An arginine on a helix of the target, a bacterial helix-turn-helix protein, reaches between the heavy and light chains of an antibody Fv, where aromatic rings and a glutamate surround it. Every structure and every verdict on binding described here comes from prediction, and none from experiment.

The target sequence is: MTISDEKFKIALARSGLTIGQAAERAGISRQRYAMILNQKNVTPQALGKIARSLGVDVTEIIDAKFIVTENNN

The starting Fv, numbered sequentially along each chain, is: VH: QVQLQQPGTDLVKPGASVKLSCKASGYTFTGRWMHWVKQRPGQGLEWIGNIDARDGFINQNEKFKNKATLTVDKSSSTAYMHLSSLTSEDSAVYYCAIFLVSASYWGQGTTLTVSS VL: DIVMTQSQKFMSTSVGDRVSVTCKASQNVGDLLAWYQQKPGQSPKALIYSATKRHSGVPDRFTGSGSGTDFTLTISDVQSEDLTEYFCEQFYSPPLTFGGGTKLEIK

A model of the two together, with the target as the first chain:
């Protein structure tokens, strides 16, 4: 599962947080936060931390193809 | 269907305080930020701030730092904004809103009138 | 604070026309700009997010363009229900700020 760069940018901006503040609220280092954003295979737990830090549901920041795949299963 | 319910009007005297409410339904309340926006004729729209409904963390416009206090009640899925030391400058329509990535939802707004 | 300027408070147009509403940011906001429609006595309705993307259910006669500091909302084939107020919002940097609005009126 991958995080959409575009959706993440919009969600971060709407939260009013800097990326450092989002990482702090996720309880992880800024470096780890950035690493998760670039992973090709984000674990559900890591994805949850990112989404929670932004006040959004995980489906709002993942690539659309993964949403469709999950609905069709 | 996301709904944000606000009382339509409130009339208060100068110097008093008021607590405006925004009752949310149709989504997981603790999963979203709640935003508050002030609208005066001729002044346009002003963002007051937002609050994370999960833990009460607030980002607030510095202009409203000493005027507005944002809170939530998770058990009733209700966001609140407390306005203190009211003057005629506080007479406005106040909206609560949710901004998602590709959607936004607004309450109907509360028209606050501060009048002697 | 980032100042959002809509230089025209009023614009005259006719049903069937093409009209463009402009918005200028005091600094670069990238594409983190939204457009709203507001009818009298109603709450704002989001039309455009991320400068160019239409919200679901928004007719394709509404088109957003621009990036950085200069943004345009274009309404092609204006309908009578479009004769109302439009404003932009930047959400690049808090505090979130709005344009002063542009009201479309019948010519």
């Amino acid at each position: 599962m991958t995080i959409s760069d575009e959706k993440f940018k919009i969600a971060l901006a709407r939260s009013g947080l800097t990326i450092g503040q989002a990482a702090e609220r996720a309880g992880i280092s800024r470096q780890r936060y950035a690493m998760i954003l670039n992973q090709k295979n984000v674990t559900p737990q890591a994805l949850g931390k990112i989404a929670r830090s932004l006040g959004v549901d995980v489906t709002e920041i993942i690539d659309a193809k993964f949403i469709v795949t999950e609905n069709n299963n | 269907q996301v709904q944000l319910q606000q009382p339509g009007t409130d009339l208060v005297k100068p110097g008093a305080s008021v607590k405006l409410s925004c009752k949310a339904s149709g989504y997981t309340f603790t999963g979203r930020w709640m935003h508050w926006v002030k609208q005066r004729p001729g002044q346009g729209l002003e963002w007051i701030g937002n609050i994370d409904a999960r833990d009460g963390f607030i980002n607030q416009n510095e202009k409203f730092k000493n005027k507005a206090t944002l809170t939530v009640d998770k058990s009733s899925s209700t966001a609140y904004m407390h306005l203190s030391s009211l003057t005629s400058e506080d007479s406005a329509v106040y909206y609560c809103a949710i901004f998602l990535v590709s959607a936004s939802y607004w309450g109907q707004g509360t028209t606050l009138t501060v009048s002697s | 604070d980032i100042v959002m300027t809509q230089s025209q408070k009023f614009m005259s147009t006719s049903v069937g026309d093409r009209v463009s509403v402009t918005c200028k940011a005091s600094q670069n906001v990238g594409d983190l700009l939204a457009w709203y429609q507001q009818k009298p006595g109603q709450s704002p309705k989001a039309l455009i997010y991320s400068a160019t993307k239409r919200h679901s259910g928004v007719p394709d006669r509404f088109t957003g363009s621009g990036s950085g500091t200069d943004f345009t909302l274009t309404i092609s084939d204006v309908q009578s229900e479009d004769l109302t107020e439009y404003f932009c919002e930047q959400f690049y940097s808090p505090p979130l700020t709005f344009g002063g609005g542009t009201k479309l009126e019948i010519k």

That arginine, target R14, forms a salt bridge with light-chain E89, hydrogen-bonds to light-chain Y36, and lies against light-chain F91 and heavy-chain F99. The light chain also covers target E6, K9, I10 and A13, while the heavy chain spans the S15–L17 turn and reaches R25, R52, G55 and E60. Each mutant is compared with the best design so far, called the parent.

Heavy-chain R32G, in CDR-H1, is predicted to improve binding and becomes the parent. The arginine's salt bridge with target E60 gives way to a hydrogen bond between the backbones of the glycine and target G55. Removing the long side chain may let the loop settle closer to the target.

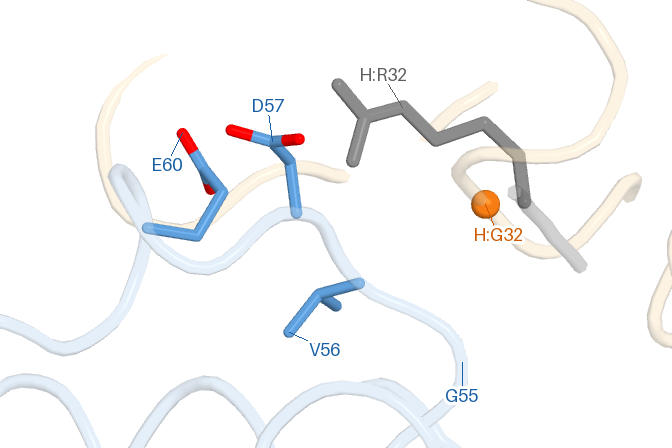
Heavy-chain R32G near target G55 and E60, with the old side chain gray, the new one orange and target residues blue. These views use one predicted model apiece and draw its polar contacts as dashes; the description keeps to bonds found in a majority of the models.

The calculation favors heavy-chain W33F+R54E, and both mutations are carried forward. In CDR-H1, the phenylalanine gives up the tryptophan's hydrogen bond to the target L54 backbone but packs against S15, L17, L54 and G55. In CDR-H2, the glutamate replaces a positive charge lying close to target R52, and neighboring heavy-chain D52 gains a salt bridge with that arginine. Relieved repulsion plausibly outweighs the lost bonds, which include the one from heavy-chain G32, although neither mutation is tested alone.

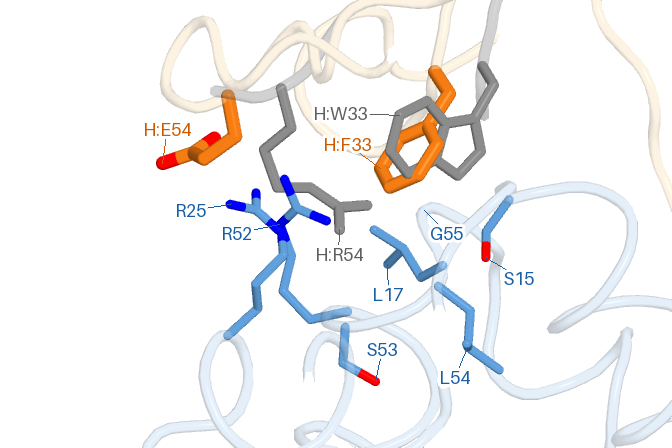
Heavy-chain W33F+R54E with target S15, L17, R52, L54 and G55.

Heavy-chain L100K+V101H, in CDR-H3, ranks far lower than the parent. The lysine rests against target E60, as the leucine does, without forming a salt bridge. The valine fits among target K7, I10, A11 and E60, whereas the histidine retains only the K7 packing and a backbone hydrogen bond to E60. A larger, more polar ring probably suits this niche poorly, but the lysine may share the blame.

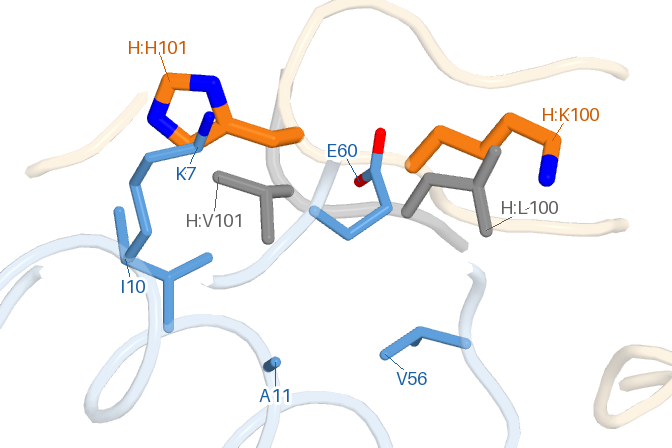
Heavy-chain L100K+V101H with target K7, I10, A11 and E60.

Light-chain S50K, in CDR-L2, leaves predicted binding about the same and is not retained. The serine only grazes target E6 and I10; the lysine lies against both and forms a salt bridge with E6. Light-chain K53 already pairs with that glutamate, so another partner may add little.

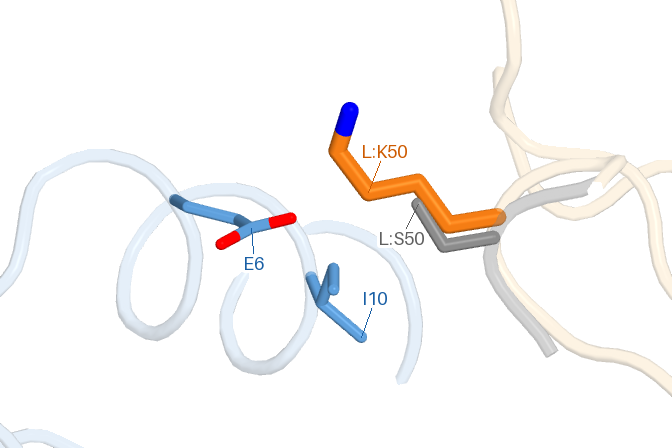
Light-chain S50K beside target E6 and I10.

Heavy-chain L100F+light-chain F91K is strongly disfavored by the calculation. No reliable complex emerges, so the new contacts are unknown. In the parent, the leucine touches target E60 and the CDR-L3 phenylalanine lies against A13 and R14. A lysine there would replace a ring with a like charge beside R14, a likely source of trouble.

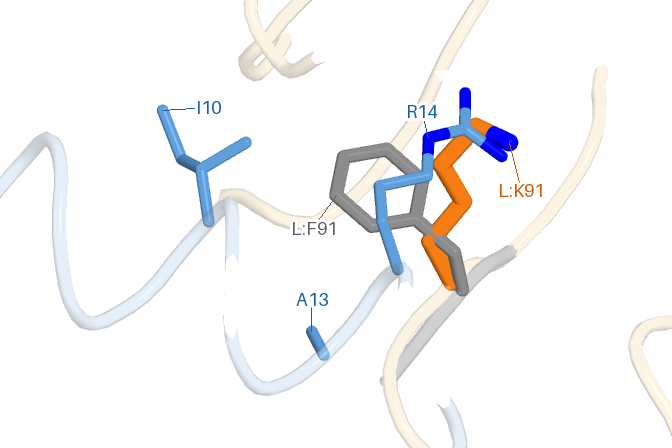
Light-chain F91K, laid onto the parent's pose, with target I10, A13 and R14.

Light-chain A34R, in CDR-L1, is predicted to impair binding severely. The alanine sits just within reach of target R14, and with arginine in its place the Fv cannot be positioned confidently. A bulky cation presumably crowds and repels the target's own arginine.

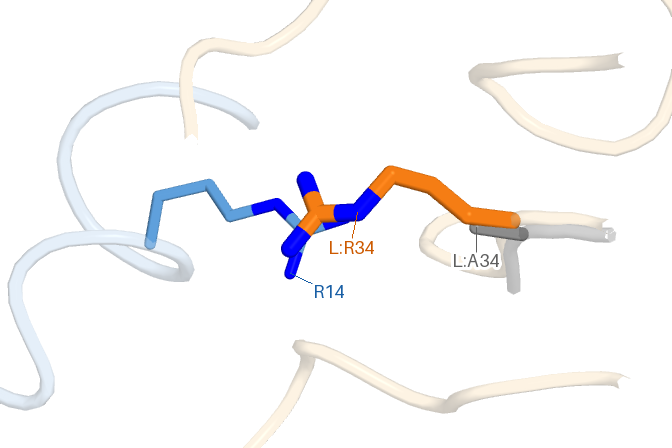
Light-chain A34R, laid onto the parent's pose, beside target R14.

Heavy-chain F99D, in CDR-H3, is far inferior by the score. Aspartate might seem a natural partner for target R14, yet this mutant also lacks a trustworthy pose. The phenylalanine packs against the arginine, and its broad face appears more useful than another acid where light-chain E89 already supplies the countercharge.

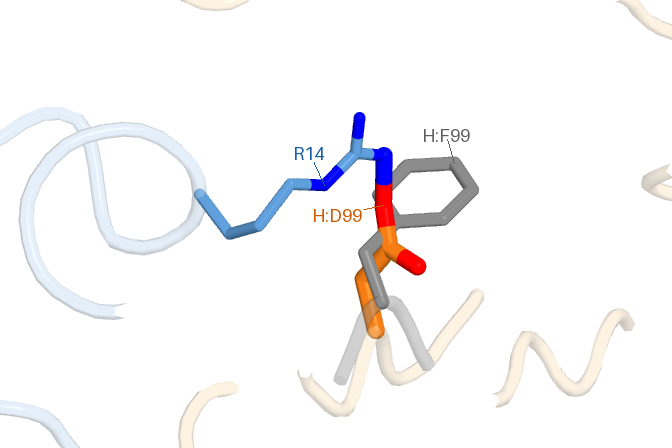
Heavy-chain F99D beside target R14.

Heavy-chain F57Y+light-chain D31S ranks level with the parent, which stays in place. In CDR-H2, the tyrosine keeps the phenylalanine's contact with target R25 but loses L17. In CDR-L1, the serine abandons a salt bridge with target K9 while removing a negative charge near E6, effects that may offset each other.

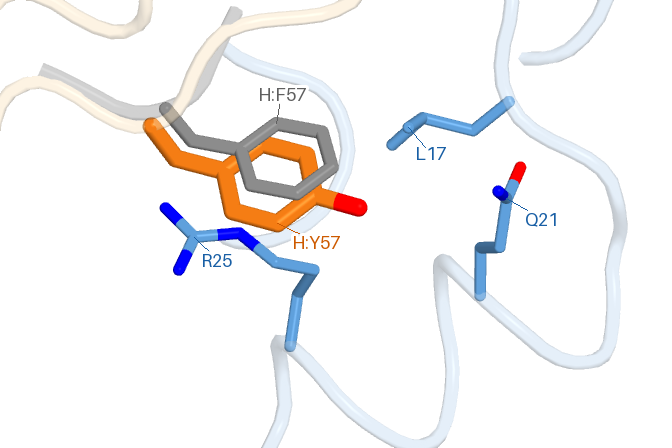
Heavy-chain F57Y with target L17, Q21 and R25.

The calculation is indifferent to light-chain F91Y, which is set aside. Tyrosine lies against target A13 and R14 just as phenylalanine does. The position evidently accommodates a hydroxyl when the aromatic ring is preserved.

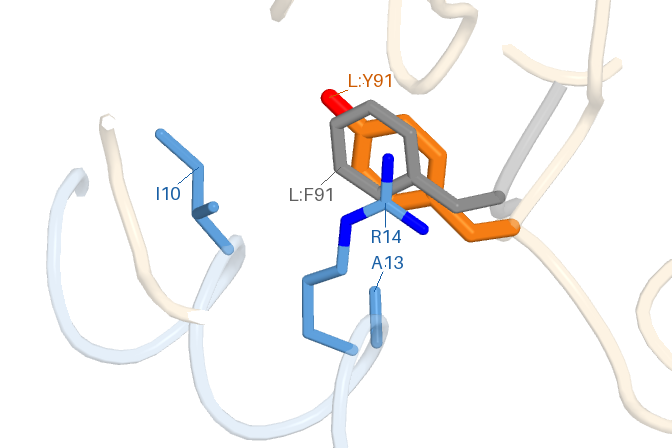
Light-chain F91Y with target I10, A13 and R14.

Heavy-chain D55Y, in CDR-H2, is predicted to diminish binding. The tyrosine still touches target R25, but the aspartate's salt bridge is gone. Heavy-chain D52 and E54 also lose their hold on target R52, suggesting that the acidic loop engages the two arginines as a unit.

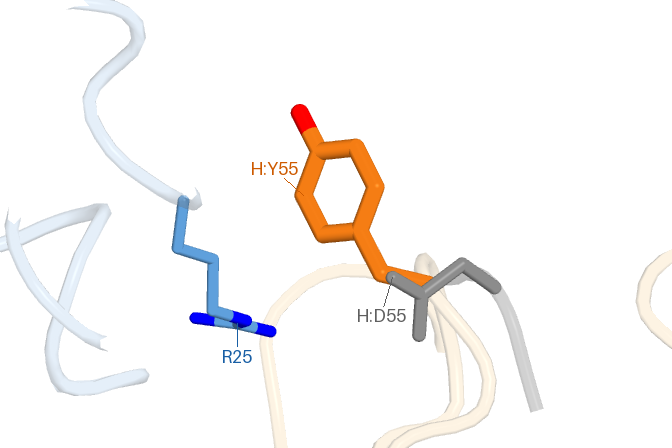
Heavy-chain D55Y beside target R25, with the parent laid onto the mutant's pose.

Heavy-chain D52F+F99L falls far below the parent in the ranking. The new phenylalanine lies against target R25 and G55 but forfeits the aspartate's salt bridges with R25 and R52. The leucine still touches R14, though without an aromatic face to offer its guanidinium group. Either loss could be costly, and this mutant cannot separate them.

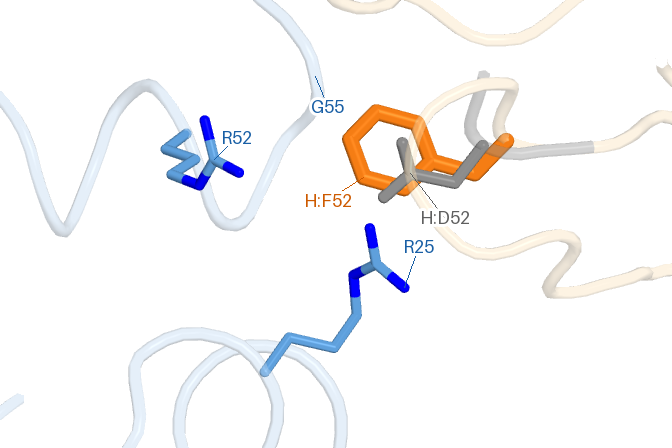
Heavy-chain D52F with target R25, R52 and G55.

Heavy-chain T30D+G31Q, in CDR-H1, is disfavored by the calculation. The threonine brushes target R52, and the glycine R52, G55 and V56, whereas neither replacement makes a lasting contact. Heavy-chain F33 also slips off target L17. The loop may need to stay compact here, though such light contacts explain the result only partly.

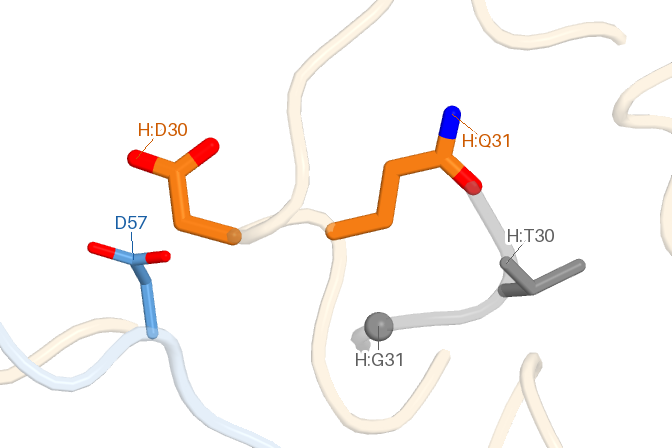
Heavy-chain T30D+G31Q near target D57, with the parent laid onto the mutant's pose.

Light-chain D31S on its own makes no appreciable difference to predicted binding and is not kept. Once again, the attraction to target K9 and the repulsion from E6 disappear together, and the serine finds no steady partner. This salt bridge appears dispensable.

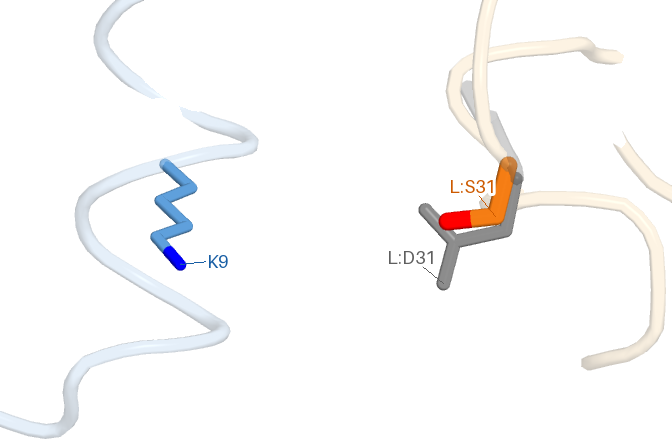
Light-chain D31S beside target K9.

Heavy-chain L100V is on a par with the parent by the score, so the leucine remains. The valine keeps the contact with target E60 and adds V56. Nearby, heavy-chain S102 gains hydrogen bonding to E60 as V101 loses its packing there, apparently an even exchange.

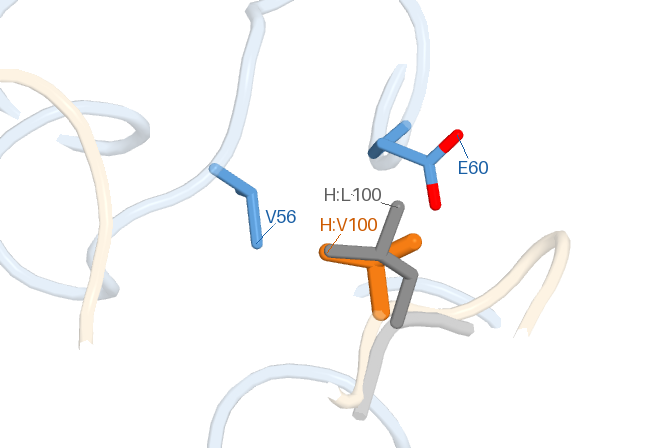
Heavy-chain L100V with target V56 and E60.

Heavy-chain L100F alone also ranks about the same and is not adopted. The ring rests against target E60 much as the leucine does. This tolerance points to light-chain F91K as the main cause of the earlier steep decline when the two were combined.

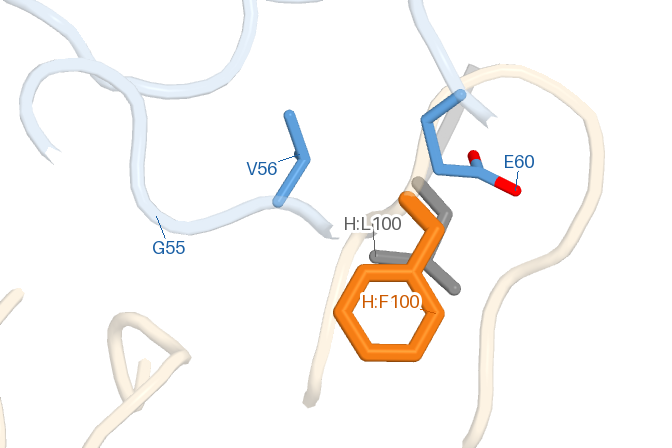
Heavy-chain L100F with target G55, V56 and E60.

Light-chain Y49E, in the framework, is predicted to diminish binding sharply. The glutamate gains a salt bridge with target R14 but surrenders the tyrosine's packing on I10. Heavy-chain L100 loses its packing against target E60, and V101 against both K7 and E60. The new ion pair seems poor compensation for uncovering a hydrophobic side chain and disturbing CDR-H3.

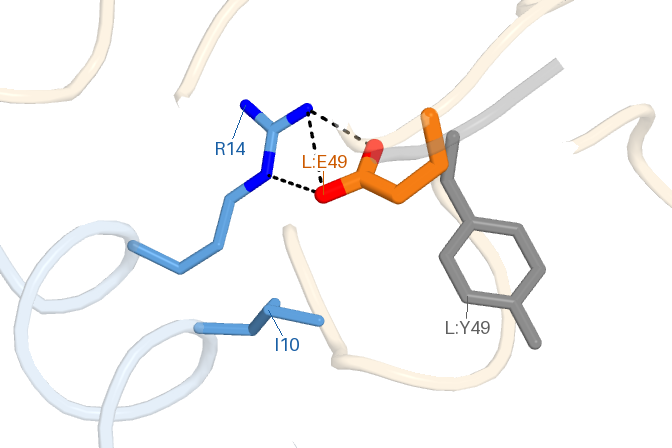
Light-chain Y49E with target I10 and R14.

Light-chain L96F, in CDR-L3, is predicted to boost binding and is retained. The leucine scarcely reaches target R14, whereas the phenylalanine packs against both R14 and G16. The ring probably fills spare room and adds an aromatic wall around the arginine, whose polar contacts remain intact.

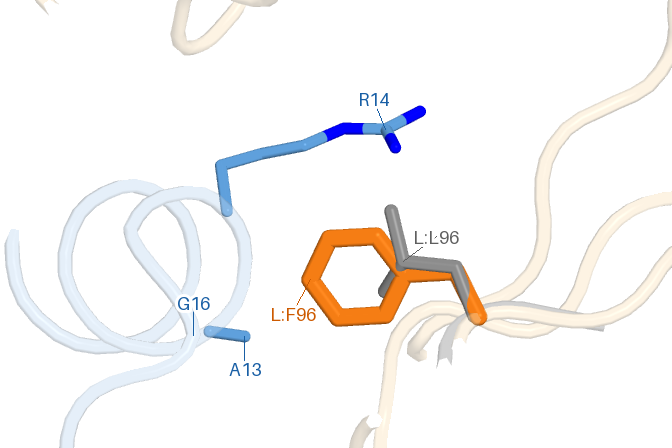
Light-chain L96F with target A13, R14 and G16.

The best design thus combines heavy-chain R32G+W33F+R54E with light-chain L96F. It ranks far higher than the starting Fv, and its interface is modelled with confidence.

Its sequence is: VH: QVQLQQPGTDLVKPGASVKLSCKASGYTFTGGFMHWVKQRPGQGLEWIGNIDAEDGFINQNEKFKNKATLTVDKSSSTAYMHLSSLTSEDSAVYYCAIFLVSASYWGQGTTLTVSS VL: DIVMTQSQKFMSTSVGDRVSVTCKASQNVGDLLAWYQQKPGQSPKALIYSATKRHSGVPDRFTGSGSGTDFTLTISDVQSEDLTEYFCEQFYSPPFTFGGGTKLEIK

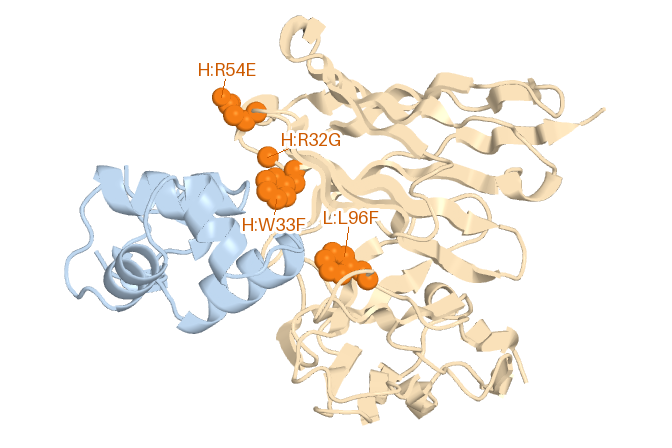
The final complex, with the target pale blue, the Fv pale orange and side chains that differ from the start as orange spheres.

For this target, the predictions favor above all an aromatic enclosure for R14, built from heavy-chain F99, light-chain F96 and either phenylalanine or tyrosine at light-chain 91, with light-chain E89 and Y36 as polar partners. They disfavor positive charges at light-chain 34 and 91, and acids in place of the rings at heavy-chain 99 and light-chain 49. Target I10 is best covered by nonpolar surfaces such as light-chain Y49 and heavy-chain V101.

Opposite target R25 and R52, the predictions favor an acidic CDR-H2, with heavy-chain D52, E54 and D55, over basic or aromatic residues at those positions. Near target G55 they favor a compact CDR-H1 with glycine at heavy-chain 32, alongside F33 against S15 and L17. Heavy-chain 100 accepts hydrophobic side chains of several sizes, and the peripheral salt bridges gained or lost at target E6 and K9 count for little.